Scientist: The surface this binder covers on Essential recombination function protein is made of helices, strand and loops, with both nonpolar and charged side chains.

The target sequence is: MTTTRKKAEEAEMPTLNIWQKLHAAKQQIGKVSKNATNPHFKKSYADINALLDTVEPILHEHGLLLLQPVVGNDVVTRIIDIETGEHIESFMSLPPIVDPQKALAAVTYFRRGTIQSLLSLQAVDDDGNTAASAATGKPKIDNARFEKAVESIANGKYTAEQLVANYALTEVQLKALSL

The starting binder, a 67-residue minibinder, is: SSLSDQEIREVAEIILNNVKEGRMPYQPFELREQARLILKEIYGVTDEEEIDEIVDEVIEEIKELRQ

This is the structural model for those sequences.
């Protein structure tokens, strides 16, 4: 009984490293971000609290801790494996904003940017867009930004022709433009 | 506008740094959307007509800084 259990444990060597844990967490984040019926997630890129409410529980399920210190002039997002103490990070240097209150508001803007960069949140929504981009040589646009582009077109601040010329659109996005 | 010339330059420099660091492409729609977001979140501008006017100024400053 006890001998068999010990042998199975030794043979598997079950400790995941930070990369394996992050890989699994990012797959789960990708599934949540594809759910267009989740109003909370649709707003997560514009609202730091909504972004954290989505991302942190998933990271915690995989033994990962997220911290966002300001270190010197840098806004940092750090992901830490709580078992091993290994970590990875993304950071952005604050630009020289003169007004101290606006400089503090900029921290929130960069906290969101460093999470998005570290977790590649834009790329998670790209099941077919990479192939379209490779075929045309144009950058792709995710659905949330596409919806904002459509609003700008309706308001006369952009055109459907400019959108099609500058981005590799999916078939669904092209149908939505109905030129 | 409600932003000074210095503040317009600050917004333009944030956007250009995002482009330089590979966080966004240099594309007209992306520049304007980032300018709108920065104006709302950092500079507290809430009136949409005012935002549109300032965004035009920011885009002109971005073009000047890239030259």
């Amino acid at each position: 009984m006890t001998t068999t259990r010990k042998k199975a444990e030794e043979a598997e060597m079950p400790t995941l490293n930070i990369w394996q844990k992050l890989h699994a967490a990012k797959q789960q984040i990708g599934k949540v971000s594809k759910n267009a019926t989740n109003p909370h997630f649709k707003k997560s890129y514009a609202d730091i609290n909504a972004l954290l409410d989505t991302v942190e529980p998933i990271l915690h399920e995989h033994g990962l801790l997220l911290l966002q210190p300001v270190v010197g002039n840098d806004v940092v997002t750090r992901i830490i494996d709580i078992e091993t103490g290994e970590h990875i990070e993304s950071f952005m240097s604050l630009p020289p904003i003169v007004d101290p209150q606006k400089a503090l508001a900029a921290v929130t803007y960069f906290r969101r940017g460093t999470i998005q960069s570290l977790l590649s949140l834009q790329a998670v929504d790209d099941d077919g867009n990479t192939a379209a981009s490779a075929a045309t040589g144009k950058p792709k646009i995710d659905n949330a930004r596409f919806e904002k582009a459509v609003e700008s077109i309706a308001n006369g601040k952009y055109t459907a022709e400019q959108l099609v010329a500058n981005y590799a659109l999916t078939e669904v996005q092209l149908k939505a433009l109905s030129l | 506008s409600s932003l000074s010339d210095q503040e317009i330059r600050e917004v333009a420099e944030i956007i250009l740094n995002n482009v330089k660091e590979g966080r966004m492409p240099y594309q007209p729609f992306e520049l304007r959307e980032q300018a709108r977001l920065i104006l709302k979140e950092i500079y507290g501008v809430t009136d949409e007509e005012e935002i549109d006017e300032i965004v035009d100024e920011v885009i002109e400053e971005i073009k000047e800084l890239r030259q």

How far can we trust what follows?

Colleague: All the structures and binding effects come from computation, and none from measurement. Each variant changes the binder and is compared with the parent, the best design so far.

Scientist: What does E10V/F29Y/E30Y do?

Colleague: Predicted affinity is essentially unchanged, so the parent stays. In helix 1, V10 gives up contact with target I97 and a hydrogen bond to the target's V98 backbone, meeting P95 instead. The binder shifts: in helix 2, Y29 leaves target I141 for S133, P139 and K140, while Y30 reaches target A123. Gains and losses may cancel.

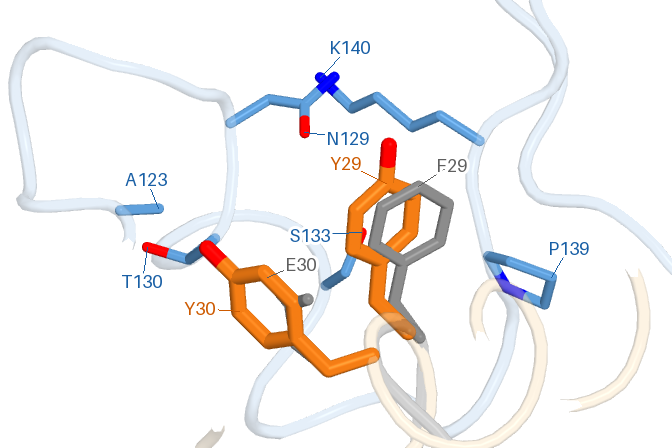
F29Y/E30Y near target A123, S133, P139 and K140, with old side chains gray, new ones orange and target residues blue. In every panel, a dashed line is a polar contact in that particular model; only those that persist from model to model count as bonds in the text.

Scientist: And I14R?

Colleague: Predicted affinity falls sharply. I14, in helix 1, lies against target P95 and F110. The variant cannot be placed reliably, but a long, charged arginine probably suits that nonpolar patch poorly.

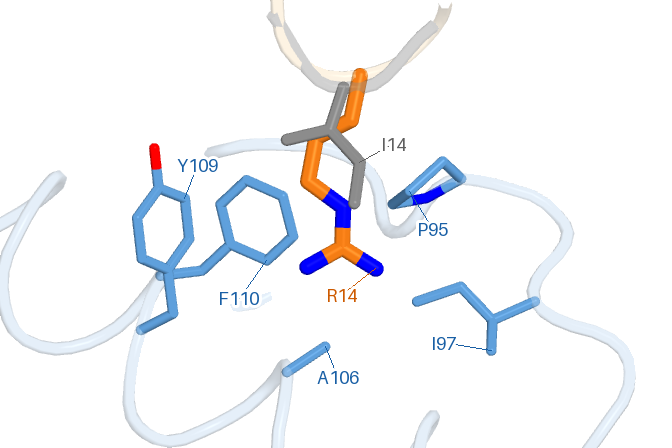
I14R overlaid on the parent's pose, near target P95 and F110.

Scientist: How about E41R/Y43E/D52F?

Colleague: It is strongly disfavored by the calculation, and its placement is uncertain. In the parent's helix 2, E41 forms a salt bridge with target R112 and Y43 rests against target K102. Arginine at 41 could turn attraction into repulsion, though the lost ring may matter too. D52, in helix 3, has no consistent target partner.

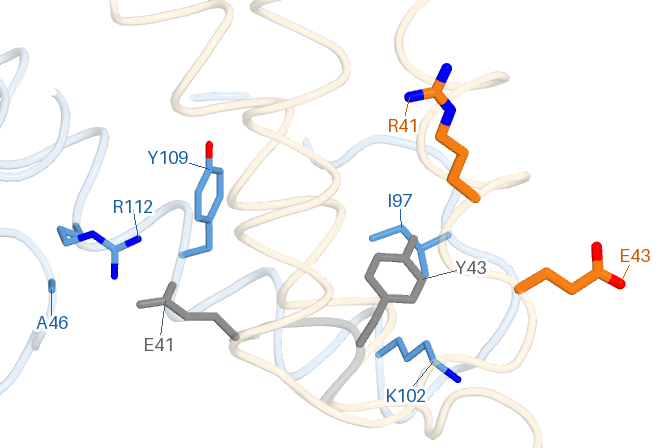
E41R/Y43E overlaid on the parent's pose, near target K102, Y109 and R112.

Scientist: What happens with R23E/F29V?

Colleague: The modelled interface deteriorates, and no dependable binding position emerges. The binder's loop residue R23, which touches target M92, reverses its charge, and F29, next to target I141, shrinks. Either could be responsible.

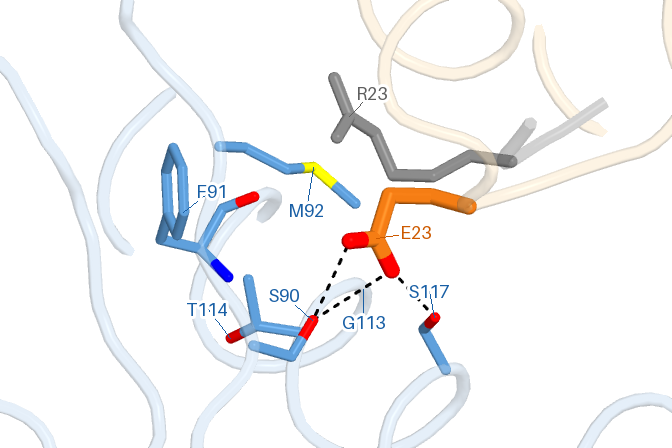
R23E beside target S90, F91, M92 and S117.

Scientist: And R23Q/E41S/Y43S?

Colleague: That is predicted to destabilize the complex greatly. Its arrangement is unclear, but all the side chains get shorter, and may no longer reach their respective target partners, M92, R112 and K102.

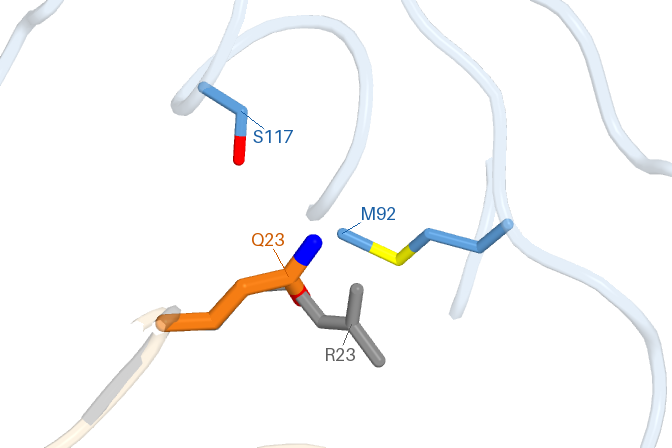
R23Q overlaid on the parent's pose, near target M92 and S117.

Scientist: Where does Q6R/I14L come out?

Colleague: It is inferior by the score, without a trustworthy placement. Q6, in helix 1, only grazes target V98. Leucine keeps position 14 nonpolar, so its different branching may fit target P95 and F110 less well, but the new arginine could equally be the cause.

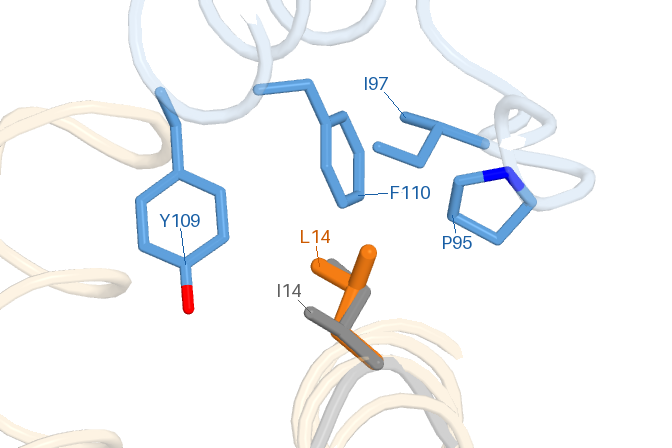
I14L overlaid on the parent's pose, near target P95 and F110.

Scientist: What about Q34E?

Colleague: Predicted affinity rises, and this becomes the parent. Position 34, in helix 2, keeps its hydrogen bond to target Y109, now also lies against that residue, and gains a salt bridge with target R112. Glutamate is nearly glutamine's shape, so it probably adds charge attraction without spoiling the fit.

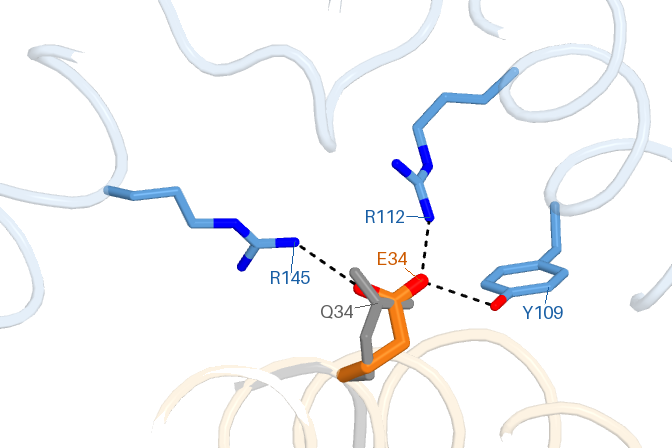
Q34E with target Y109, R112 and R145.

Scientist: How does N17M/F29L/Y43E fare?

Colleague: The modelled interface deteriorates badly, leaving the binder's position in doubt. N17, in helix 1, has no regular partner, but F29 in this parent nestles against target K148, A149 and Y158, and Y43 against target K102. Losing these aromatic rings plausibly costs packing.

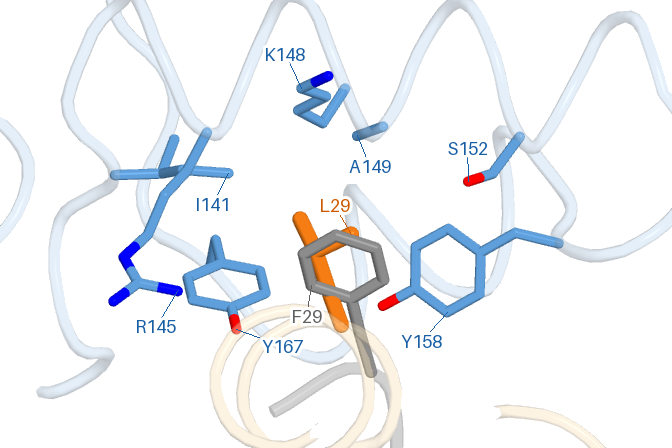
F29L among target K148, A149 and Y158.

Scientist: And E10I/E34F/E41D?

Colleague: Predicted affinity falls steeply, and the complex cannot be modelled with confidence. Isoleucine cannot make E10's side-chain hydrogen bond to the target's V98 backbone. Phenylalanine cannot reproduce E34's polar links to target Y109 and R112, and aspartate shortens the reach of position 41 toward Y109. Their separate costs are unknown.

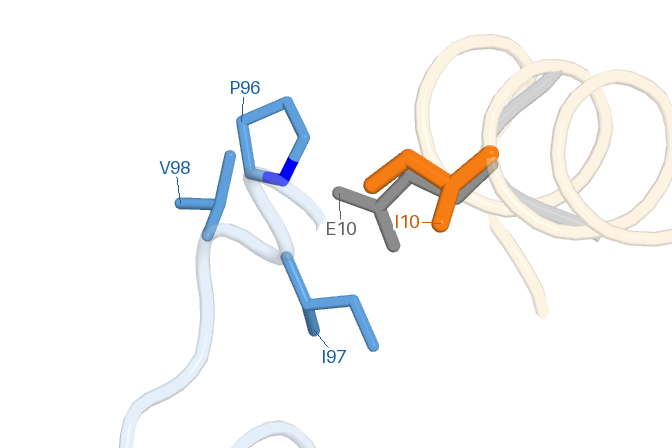
E10I overlaid on the parent's pose, near target P96, I97 and V98.

Scientist: What comes of N18Q/M24L?

Colleague: Predicted affinity rises substantially, and both substitutions are carried forward. In helix 1, the longer Q18 trades a hydrogen bond to target Y109 for contact with target F110. Position 24, in the loop, has no lasting target contact before or after. Binder I14 loses touch with Y109, but Q6 now meets target V98, E13 meets target P95, and N17 hydrogen-bonds to the target's S93 backbone. Helix 1 seems better seated, though neither substitution can be credited alone.

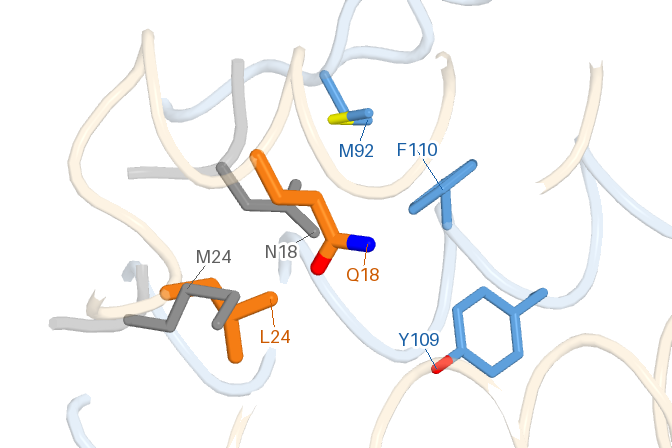
N18Q/M24L with target M92, Y109 and F110.

Scientist: And Q18E/R23K/E53R?

Colleague: It is favored by the calculation and becomes the parent. E18 keeps target F110 and adds M92, presumably through the nonpolar stem of its side chain. K23 retains a hydrogen bond to the target's F91 backbone, but drops arginine's contacts with target S90, M92 and S117. R53, in helix 3, has no settled partner. Binder Q27 gains a hydrogen bond to target Y158, while E30 loses contact with target Y167. This mixed exchange doesn't clearly explain the gain.

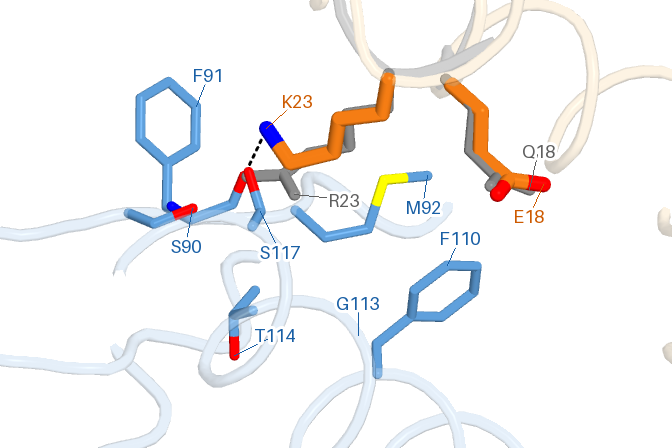
Q18E/R23K near target F91, M92, F110 and S117.

Scientist: What is the result for E7T/E41L?

Colleague: The calculation disfavors it heavily. T7, in helix 1, loses the salt bridge to target K102. L41 loses the one to target R112 and only brushes target A46, A105 and Y109. The binder shifts, and E13, N17 and Q27 lose contacts too, suggesting that these charge pairs help hold it in register.

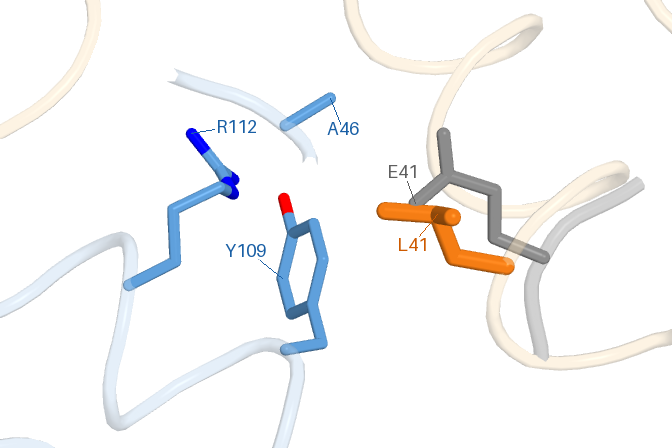
E41L with target A46, Y109 and R112.

Scientist: How about E21M/F29L/E34L?

Colleague: It is far inferior by the score. At the end of helix 1, M21 meets target F91 but forfeits glutamate's contact with M92 and hydrogen bonds to S93. F29 sits among target R145, K148, A149, Y158 and Y167, whereas L29 holds none of them. L34 cannot hydrogen-bond to target Y109, and binder L37 loses that tyrosine too. Leucine and methionine apparently fail to replace these specific interactions.

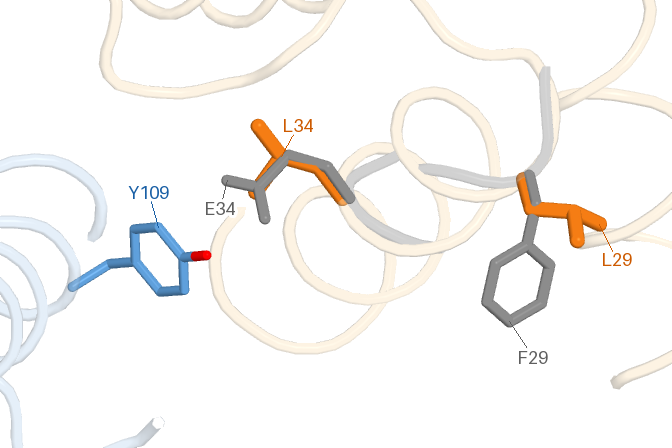
F29L/E34L near target Y109, with the parent overlaid on the variant's pose.

Scientist: And R32K/Y43Q?

Colleague: Predicted affinity falls. In helix 2, R32 touches target K157 despite their like charges, and K32 loses that contact. Q43 stays against target K102 and even adds a hydrogen bond. Elsewhere, binder Q6 leaves target V98, and Q27 exchanges target Y158 and N166 for P139, while K23 and E30 gain contacts. The cause is unclear, but an added hydrogen bond is no guarantee.

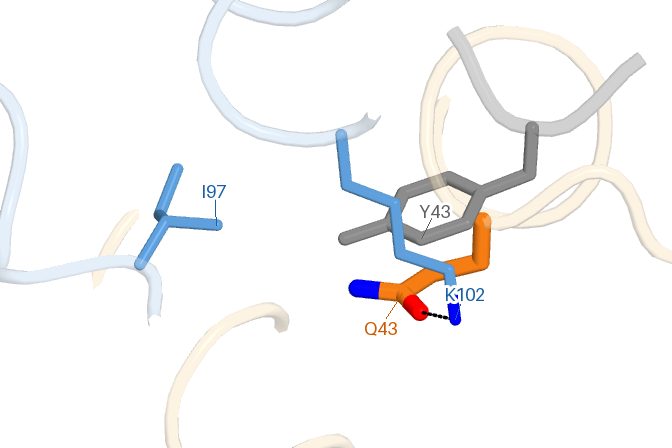
Y43Q beside target I97 and K102.

Scientist: What does N17T/R32W/E41S give?

Colleague: It is predicted to destabilize the complex. T17 swaps the hydrogen bond to the target's S93 backbone for contact with M92, and W32 stays against target K157. S41 touches target Y45 and Y109 but has no salt bridge to R112. The lost polar links may outweigh any relief from charge repulsion at 32.

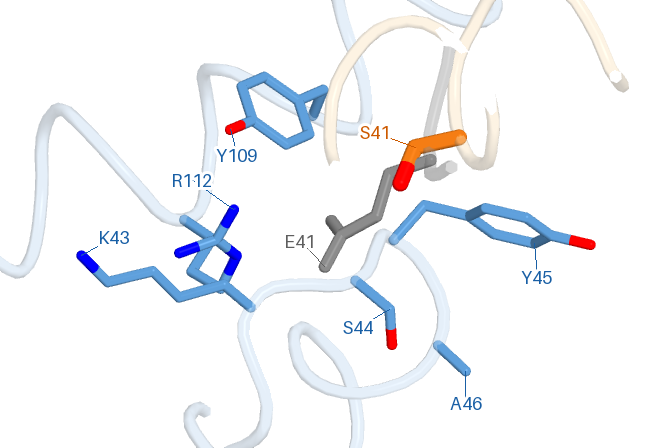
E41S with target Y45, Y109 and R112.

Scientist: And E41Q?

Colleague: The modelled interface deteriorates. Q41 still rests against target Y109, but its salt bridge with target R112 becomes a neutral hydrogen bond. Binder D56 also loses its salt bridge to target K157. With shape nearly preserved, this points to the negative charge at 41, consistent with the losses in every other variant that replaces this glutamate.

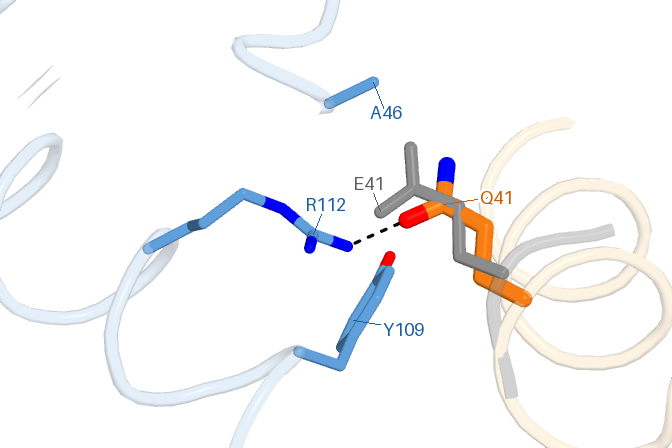
E41Q with target A46, Y109 and R112.

Scientist: Which design is best overall?

Colleague: The one carrying N18E/R23K/M24L/Q34E/E53R. Its predicted affinity is far above the starting binder's, and its interface is modelled with confidence.

Its sequence is: SSLSDQEIREVAEIILNEVKEGKLPYQPFELREEARLILKEIYGVTDEEEIDRIVDEVIEEIKELRQ

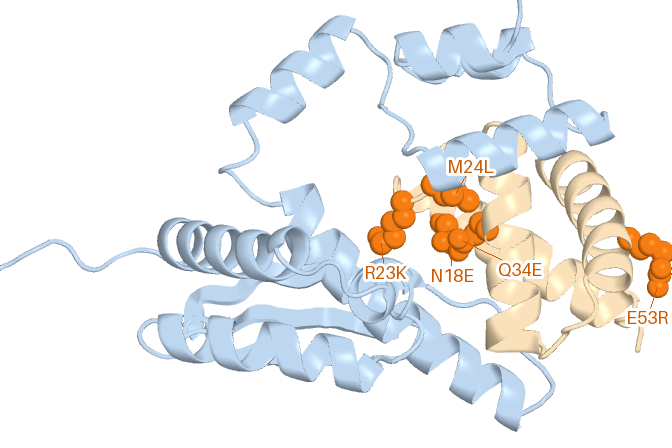
The final complex, with the target pale blue, the binder pale orange and side chains changed from the start as orange spheres.

Scientist: So what does this target want from a binder?

Colleague: The predictions favor glutamates at binder positions 34 and 41, near target Y109 and R112, each supported by a single substitution. In the final model, E41 holds the salt bridge and E34 hydrogen-bonds to Y109, with nonpolar L37, I38 and I42 around that tyrosine. They also favor isoleucine at 14, against target P95 and F110.

The evidence from combined substitutions is less direct. It favors a longer side chain at 18 reaching target F110, an aromatic ring at 29 near target A149 and Y158, and E7 and Y43 beside target K102. It also supports keeping the hydrogen bonds from binder E10, N17, E21 and K23 to the target's backbone.

The predictions argue against arginine at 14, removing the charge at 41, shrinking the ring at 29, and trading well-paired glutamates for hydrophobic side chains.